The target is a helix-turn-helix transcriptional regulator from Enterobacterales.

Target sequence: MIGLRIKEERERLSLTQQGLADAIGVAKRTFIDWEKDRTSPTAVQLSALSEIGVDVLYVVTGMRSQPVVAPYESQEKKELMDAFDDMSPEQRRAILEVGKVLTQPKPSKFAS

Starting antibody Fv, numbered sequentially along each chain: VH: DVQLQESGPSLVKPSQTLSLTCSVTGDIINYQLWSWIRKFPGNRLEYMGFVFPGDRAFYNPSLKSRISITRDTSKNQYYLDLNSVTTEDTATYYCANLALEYWGQGTLVTVSA VL: DIVLTQSPATLSVTPGNSVSLSCRASQSVENYLHWYQQKSHESPRLLIKYASRLESGIPSRFSGSGSGTDFTLSINSVETEDFGMYFCQQHEGLLYTFGGGTKLEIK

The two are predicted to dock like this:
Amino acid sequence: MIGLRIKEERERLSLTQQGLADAIGVAKRTFIDWEKDRTSPTAVQLSALSEIGVDVLYVVTGMRSQPVVAPYESQEKKELMDAFDDMSPEQRRAILEVGKVLTQPKPSKFAS
Amino acid sequence: DVQLQESGPSLVKPSQTLSLTCSVTGDIINYQLWSWIRKFPGNRLEYMGFVFPGDRAFYNPSLKSRISITRDTSKNQYYLDLNSVTTEDTATYYCANLALEYWGQGTLVTVSA
Amino acid sequence: DIVLTQSPATLSVTPGNSVSLSCRASQSVENYLHWYQQKSHESPRLLIKYASRLESGIPSRFSGSGSGTDFTLSINSVETEDFGMYFCQQHEGLLYTFGGGTKLEIK
């Protein structure tokens, strides 16, 4: 359960049991015992695992953390933001009015 | 697909800092870790190190006082700084993922006066 | 440091013959030993992972065996595109190390 998810995360990071144990300062045997569910990491040890890239929410709960990398910042959004930053105040306002019209639940005409 | 490209100067003078950039493109790869490797004349390969997501790095002990590996995740770029270079640092420098499955093309850096 | 010693340093072979390349580790690396091919002016190419697991896209004439400290890369019926350098690499801990390589050349 928890041990299997620790193993999955270690393998995702391409680390060996020895390598990960060394990275967080525990004995290899201690780490092996975690993967076999004989023991579990303490909160401090989970914090150390998180610092090297282990998804500790996933390890503990089975639910993946929401990515910090902005997967919701699409290329389209970035292009729009860059264009917006280059606009005059009047152009920015016009674009915002278009956005209101396109996202309203009922029809309205463009207004400036 | 993942693509890696090393960039930086091809000639560095002794005692200066060698600075290289690895640019990573392709699918979302923010969970992979990236490392630097160099190949000396005579075909000897040396693993240099990598950086963890929390900005802690692992360095080959032979380089520890001279090496810095950093990253900018917003640009998908990884950086190598090697201080106080000598002619013995002349090598082809590669970036690669930690599993060493994806390699850049390599960039030859010559250290000479 | 875990030292990987490759032998022979150079291996001359006529195409069609089979060869074996040796890699010995100074201490056990379990199965965390990998094999790479590097041709002139190219980046290293992963052939074998974890001593014996053939990488996708690599011809089946390549195979790997061994565990612990003694490892072998075998090439059955060498083809002309197989000539080049071969390296073993280990990652049992955080410090990765490479063997000195075996040059495979036409006899």
């Amino acid at each position: 359960m928890i041990g299997l998810r620790i193993k999955e995360e270690r393998e995702r990071l391409s680390l060996t049991q020895q390598g990960l144990a060394d990275a967080i300062g525990v004995a290899k045997r201690t780490f092996i015992d975690w993967e076999k569910d004989r023991t579990s990491p303490t909160a401090v040890q989970l914090s150390a695992l998180s610092e090297i890239g282990v998804d500790v929410l996933y390890v503990v709960t089975g639910m993946r953390s929401q990515p910090v990398v902005a997967p919701y910042e699409s290329q389209e959004k970035k292009e729009l933001m860059d264009a917006f930053d280059d606009m005059s105040p009047e152009q920015r306002r016009a674009i915002l009015e278009v956005g209101k019209v396109l996202t309203q639940p009922k029809p309205s005409k463009f207004a400036s | 697909d993942v693509q890696l490209q090393e960039s930086g100067p091809s000639l560095v003078k002794p005692s200066q800092t060698l600075s290289l950039t690895c640019s990573v493109t392709g699918d979302i790869i923010n969970y992979q870790l990236w490392s630097w490797i160099r190949k000396f004349p005579g075909n000897r390969l040396e693993y240099m190190g990598f950086v963890f997501p929390g900005d802690r790095a692992f360095y080959n002990p032979s380089l520890k006082s001279r090496i810095s590996i950093t990253r900018d995740t917003s640009k998908n770029q990884y950086y190598l700084d090697l201080n106080s270079v000598t002619t013995e640092d002349t090598a082809t420098y590669y970036c690669a993922n930690l599993a060493l499955e994806y390699w850049g093309q390599g960039t030859l850096v010559t250290v000479s006066a | 440091d875990i030292v990987l010693t490759q032998s022979p340093a150079t291996l001359s072979v006529t195409p069609g013959n089979s060869v074996s390349l040796s890699c010995r580790a100074s201490q056990s690396v379990e199965n965390y030993l990998h094999w790479y091919q590097q041709k002139s002016h190219e980046s290293p190419r992963l052939l074998i992972k974890y001593a014996s697991r053939l990488e996708s896209g690599i011809p089946s004439r390549f195979s790997g065996s061994g565990s612990g400290t003694d490892f072998t890369l075998s090439i059955n019926s060498v083809e002309t595109e197989d000539f080049g350098m071969y390296f073993c690499q280990q990652h049992e801990g955080l410090l990765y190390t490479f063997g000195g390589g075996t040059k495979l050349e036409i006899k």

Nothing here has been tested at the bench: all structures and changes in binding are computed predictions.

## Design 1: VL Glu92 and Leu94

After changing VL glutamate 92 to glycine and VL leucine 94 to phenylalanine, how well does the antibody bind?

Result: Far less well, the prediction says. At the start, Glu92 hydrogen-bonds through its backbone to target Thr16, rests against Gln18 and forms a salt bridge with Lys28. Leu94 lies on a target helix at Gly19, Asp22 and Ala23. The variant has no reliable bound structure, and neither replacement can be blamed separately. The starting design remains the current lead.

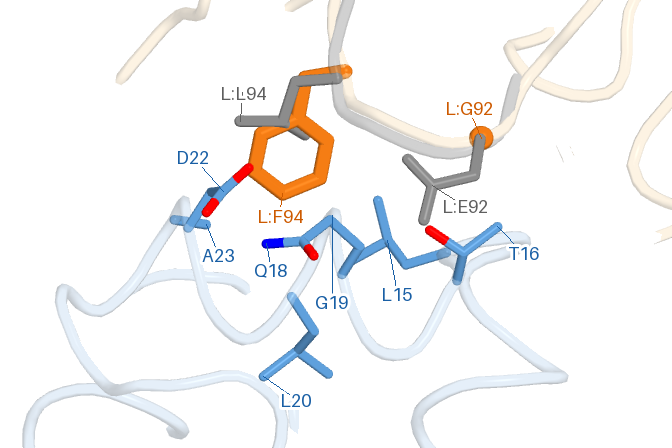
VL glutamate 92 to glycine and leucine 94 to phenylalanine, overlaid on the earlier pose near target Thr16, Gln18 and Ala23, with old side chains gray, new ones orange and target residues blue. Throughout, dashed lines are the polar contacts of just the one model drawn; some don't hold up in repeat predictions, and the text doesn't count them.

## Design 2: VH Leu33

Does changing VH leucine 33 to glutamine push affinity up or down?

Result: Up, as modelled. Leucine only grazes target Leu13, whereas glutamine hydrogen-bonds to its backbone, so an amide probably suits this polar spot better. VH Phe52, Pro53 and Arg56 gain contacts with target Leu15, Leu13 and Glu51 respectively, while VH Pro53 leaves target Gly53 and VL His91 leaves target Thr16. This becomes the current lead.

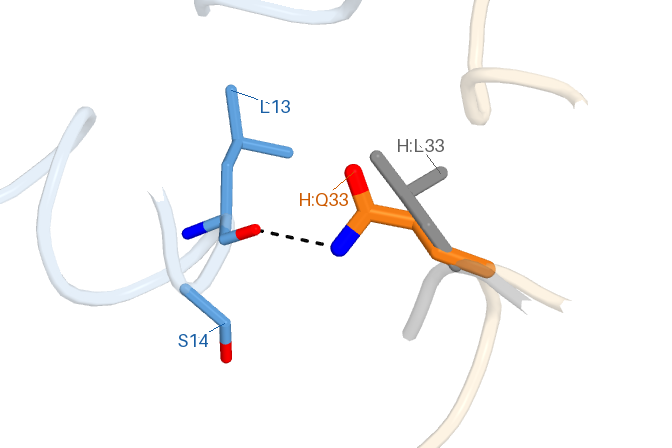
VH leucine 33 to glutamine, beside target Leu13 and Ser14.

## Design 3: VH Ile29

Does changing VH isoleucine 29 to valine hurt or help binding?

Result: Neither, by prediction. Neither side chain touches the target consistently, which may be why removing one carbon matters little, although VH Arg56 loses contact with target Glu51. The current lead keeps isoleucine.

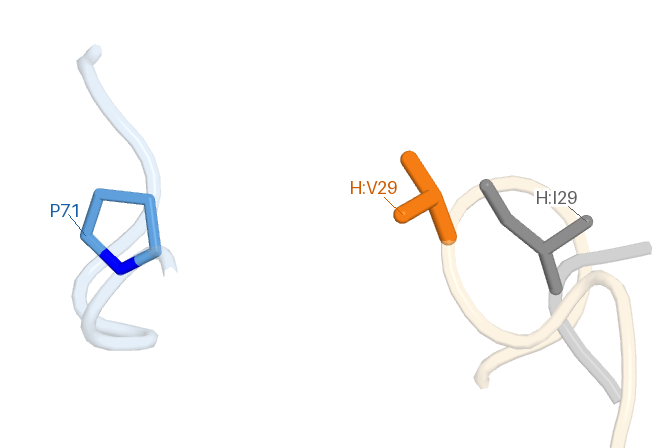
VH isoleucine 29 to valine, shown with target Pro71.

## Design 4: VL Leu94

How well does the antibody bind after changing VL leucine 94 to valine?

Result: Predicted binding is far weaker. Leucine spans target Gly19, Asp22 and Ala23, but no dependable pose emerges with valine. Being shorter and branched nearer the backbone, valine may fail to reach across that helix face. Leucine stays.

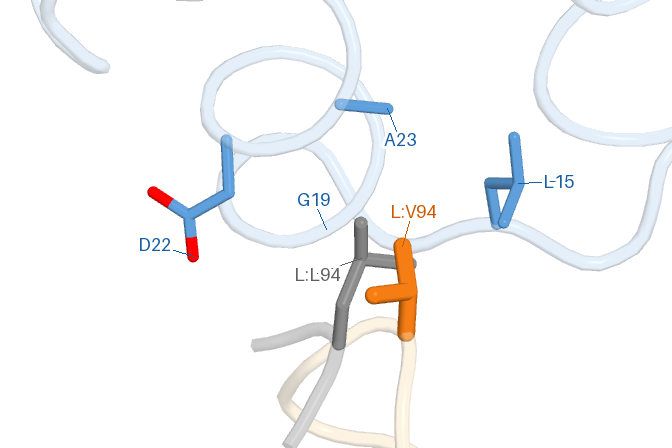
VL leucine 94 to valine, near target Gly19, Asp22 and Ala23.

## Design 5: VH Ala99 and VL Tyr32

Which way does affinity move on changing VH alanine 99 to asparagine and VL tyrosine 32 to histidine?

Result: Up, in the prediction. Ala99 has no lasting contact, while Asn99 hydrogen-bonds to target Ser14. His32 sits against target Thr16 as tyrosine did, and VH Phe52 loses contact with target Leu15. The new hydrogen bond is a plausible cause, but neither replacement is tested alone. Both enter the current lead.

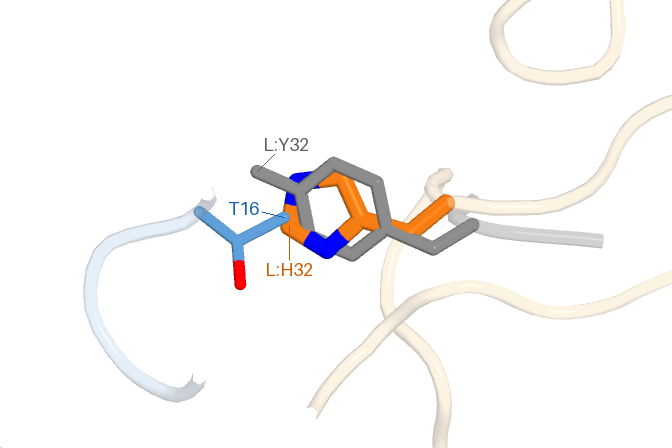
VL tyrosine 32 to histidine, beside target Thr16.

## Design 6: VH Phe52

Is binding hurt or helped by changing VH phenylalanine 52 to valine?

Result: Badly hurt, as computed. The phenylalanine ring covers target Ala23 and Ile52, nonpolar residues on two helices. The variant cannot be placed with confidence; perhaps valine, with its neighbours unchanged, leaves too much of this patch uncovered. The replacement is dropped.

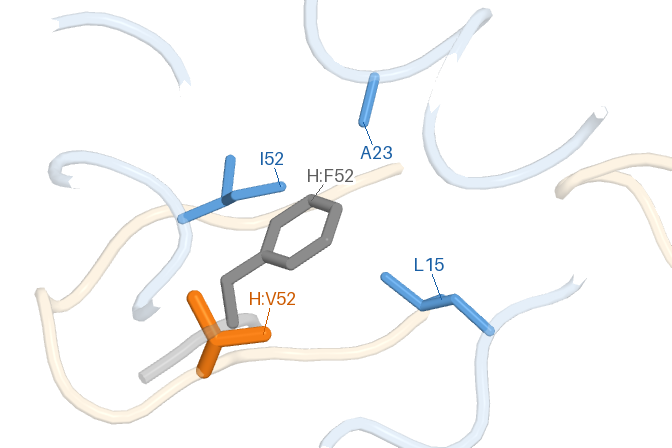
VH phenylalanine 52 to valine, overlaid on the earlier pose near target Leu15, Ala23 and Ile52.

## Design 7: VH Arg56 and VL His32

After changing VH arginine 56 to tyrosine and VL histidine 32 to asparagine, how does binding fare?

Result: It is expected to be much weaker. Arg56 hydrogen-bonds to the backbone of target Ala23 and leans on Glu51 and Ile52, while His32 meets target Thr16. Losing either set of contacts could matter, but without a trustworthy pose the cause stays open. The current lead stands.

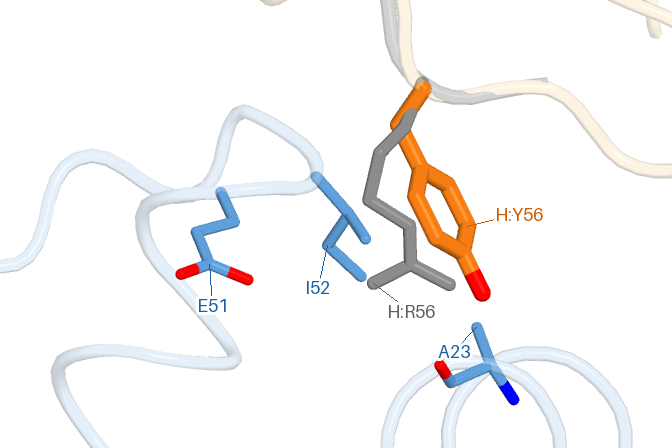
VH arginine 56 to tyrosine, overlaid on the earlier pose near target Ala23, Glu51 and Ile52.

## Design 8: VL Leu94

Does changing only VL leucine 94 to phenylalanine raise or lower affinity?

Result: It lowers predicted affinity sharply. Leucine's fit against target Gly19, Asp22 and Ala23 gives way to an uncertain pose, suggesting that a broad, rigid ring suits this surface poorly. This replacement alone could account for Design 1, and it is not kept.

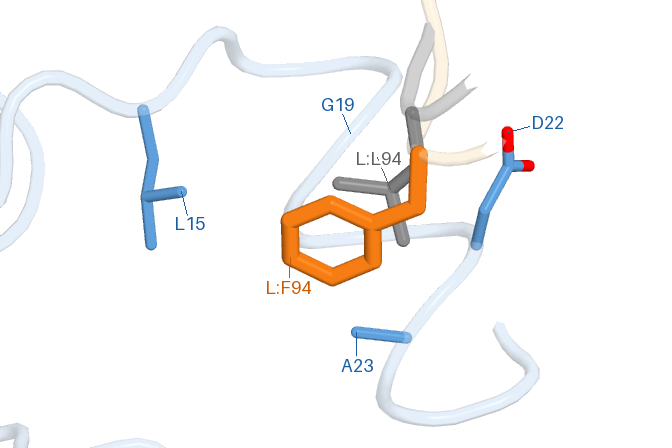
VL leucine 94 to phenylalanine, near target Gly19, Asp22 and Ala23.

## Design 9: VH Phe52

Does changing VH phenylalanine 52 to methionine help or hurt?

Result: It hurts modelled binding greatly. Methionine still touches target Ile52 but loses Ala23, the antibody shifts, and VH Pro53 comes off target Leu13. A flexible chain apparently braces the two helices less well than the ring. Phenylalanine stays.

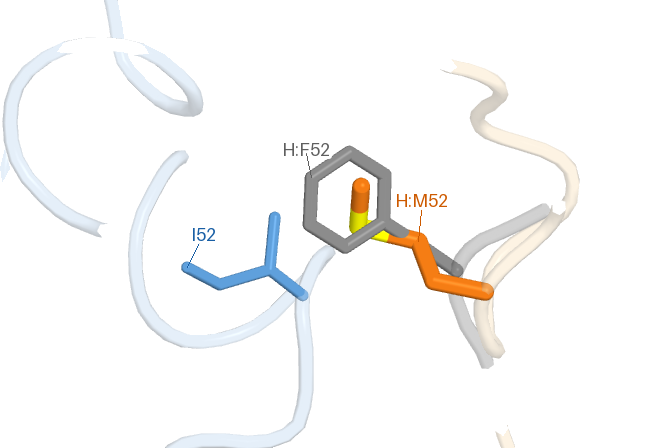
VH phenylalanine 52 to methionine beside target Ile52, with the earlier antibody overlaid on the new pose.

## Design 10: VH Arg56 and VL Leu94

How well does the antibody bind after changing VH arginine 56 to leucine and VL leucine 94 to glutamine?

Result: Far less well, by prediction. Leucine's side chain cannot supply arginine's hydrogen bond to target Ala23, and glutamine brings a polar amide to the patch around target Gly19 and Ala23. Either could be costly, though no convincing complex is available to show it. Both are discarded.

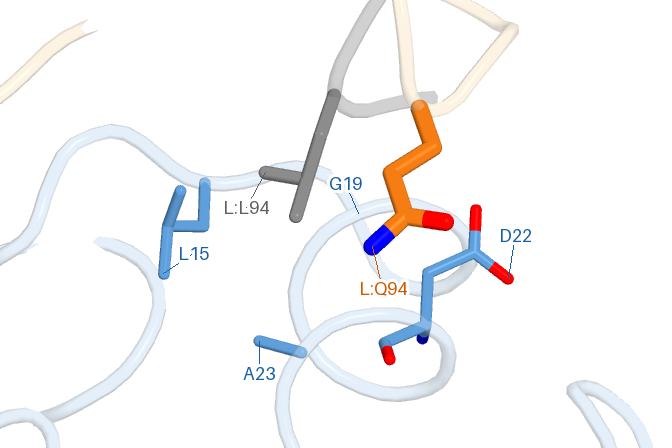
VL leucine 94 to glutamine, overlaid on the earlier pose near target Gly19, Asp22 and Ala23.

## Design 11: VL Leu94

Does affinity rise or fall on changing VL leucine 94 to tyrosine?

Result: Computed affinity falls steeply. No settled pose replaces leucine's contacts with target Gly19, Asp22 and Ala23. Alongside valine and phenylalanine, this suggests that the helix face selects for leucine's size and shape. The current lead is unchanged.

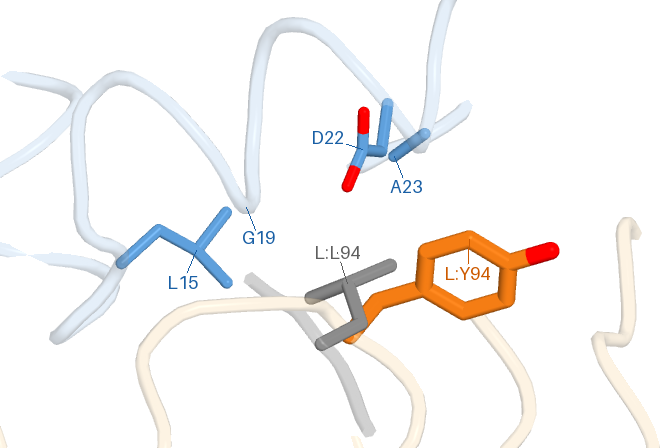
VL leucine 94 to tyrosine, near target Gly19, Asp22 and Ala23.

## Design 12: VH Phe52 and Pro53

Does it hurt or help to change VH phenylalanine 52 to threonine and VH proline 53 to isoleucine?

Result: Neither; predicted binding is about the same. Thr52 gives up target Ala23 but still touches Ile52 and hydrogen-bonds to its backbone. VH position 53 trades target Leu13 for Gly53. VH Gly54 gains a backbone hydrogen bond with target Ile52, and VH Phe58 settles on target Ala23 and Ile52, while VH Arg56 loses its bond to Ala23. A second ring taking over the patch may explain the tolerance. The pair is not carried forward.

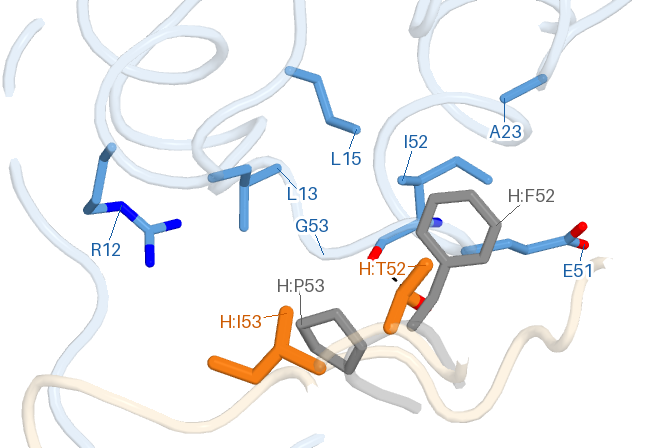
VH phenylalanine 52 to threonine and proline 53 to isoleucine, near target Leu13, Ala23, Ile52 and Gly53.

## Design 13: VL Glu92

After changing VL glutamate 92 to threonine, how strong is binding?

Result: About as strong as before, in the prediction. Threonine preserves the backbone hydrogen bond to target Thr16 and the contact with Gln18, but loses the Lys28 salt bridge. That bridge seems dispensable, perhaps because VL Glu30 also pairs with this lysine. VH Phe52 regains target Leu15, and VL Leu94 loses target Asp22. The current lead keeps glutamate.

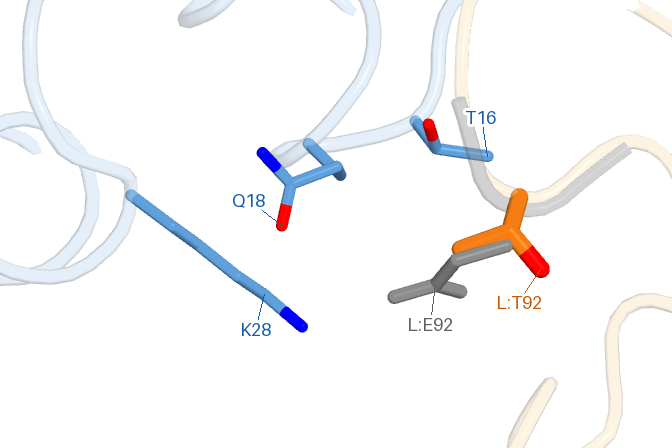
VL glutamate 92 to threonine, near target Thr16, Gln18 and Lys28.

## Design 14: VH Phe52

Does changing VH phenylalanine 52 to tryptophan send affinity up or down?

Result: Far down, as modelled. Tryptophan still covers target Ala23 and Ile52, but VH Gln33 and Pro53 both lose hold of target Leu13, including glutamine's hydrogen bond. The larger ring may push these neighbours away from the target. Phenylalanine is retained.

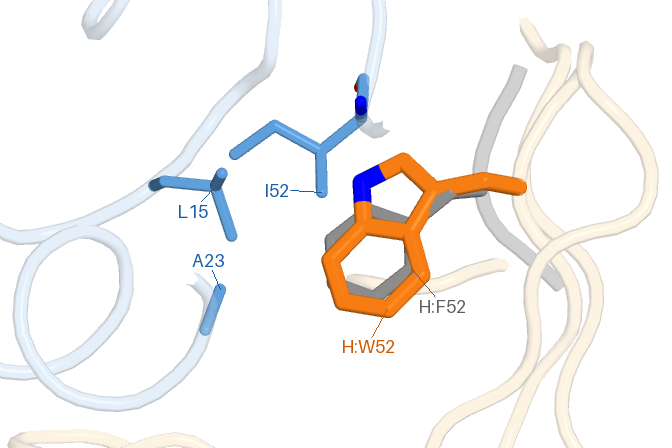
VH phenylalanine 52 to tryptophan, near target Leu15, Ala23 and Ile52.

## Design 15: VH Gly54

Is binding helped or hurt by changing VH glycine 54 to threonine?

Result: Helped, the prediction says. Glycine makes no regular contact, whereas threonine hydrogen-bonds to the backbone of target Glu51 and nestles against Glu51 and Ile52. Its hydroxyl and methyl groups seem well matched to this helix end. VL Glu92 also gains a backbone hydrogen bond with target Gly19. This becomes the current lead.

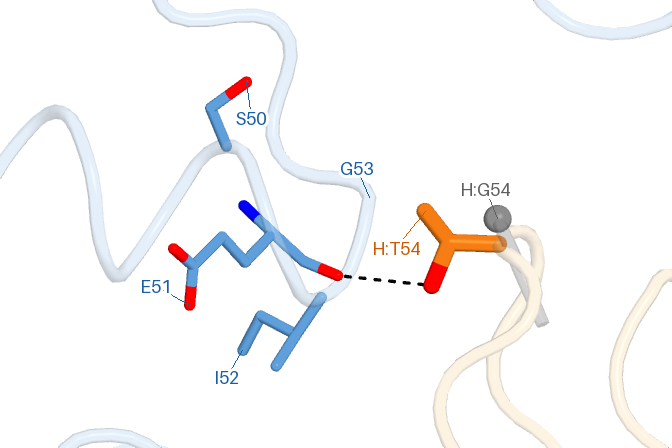
VH glycine 54 to threonine, near target Glu51 and Ile52.

## What does this target want from a binder?

Design 15 is the best overall, with far better predicted binding than the start. It carries VH Gln33, Thr54 and Asn99, plus VL His32.

Final sequence: VH: DVQLQESGPSLVKPSQTLSLTCSVTGDIINYQQWSWIRKFPGNRLEYMGFVFPTDRAFYNPSLKSRISITRDTSKNQYYLDLNSVTTEDTATYYCANLNLEYWGQGTLVTVSA VL: DIVLTQSPATLSVTPGNSVSLSCRASQSVENHLHWYQQKSHESPRLLIKYASRLESGIPSRFSGSGSGTDFTLSINSVETEDFGMYFCQQHEGLLYTFGGGTKLEIK

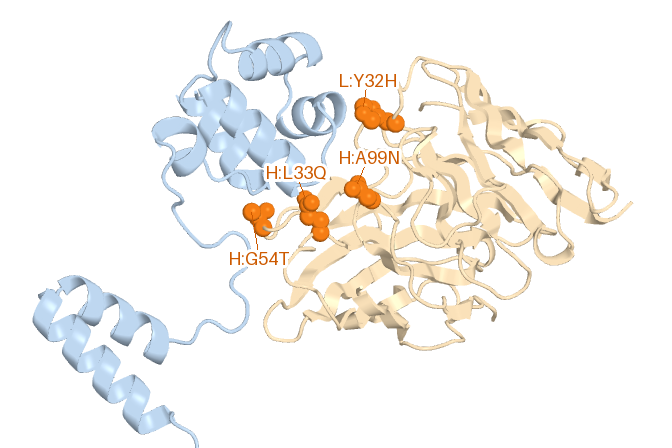
The final complex, with the target pale blue, the antibody pale orange and the changed side chains as orange spheres.

The predictions favor closely fitted nonpolar side chains at two places: VL Leu94 on target Gly19, Asp22 and Ala23, and VH Phe52 across target Ala23 and Ile52. Around them, they favor polar groups that reach the target's backbone: VH Gln33 to Leu13, VH Thr54 to Glu51, and VH Arg56 to Ala23. That arginine also forms a salt bridge with target Glu51 in the final complex.

VH Asn99 and VL His32 are favored as a pair, although asparagine's bond to target Ser14 is not among the final contacts. There, VH Leu98 touches target Ser14 and VL His32 touches Thr16. VL Glu30 and Glu92 pair with target Lys28, but uncharged threonine serves about equally well at VL 92.

The predictions argue against valine or aromatic rings at VL 94, and against valine, methionine or tryptophan as lone replacements at VH 52, where threonine is tolerated alongside VH Ile53. Replacing VH Arg56, or placing glutamine at VL 94 or asparagine at VL 32, also looks risky, though that evidence comes only from paired replacements.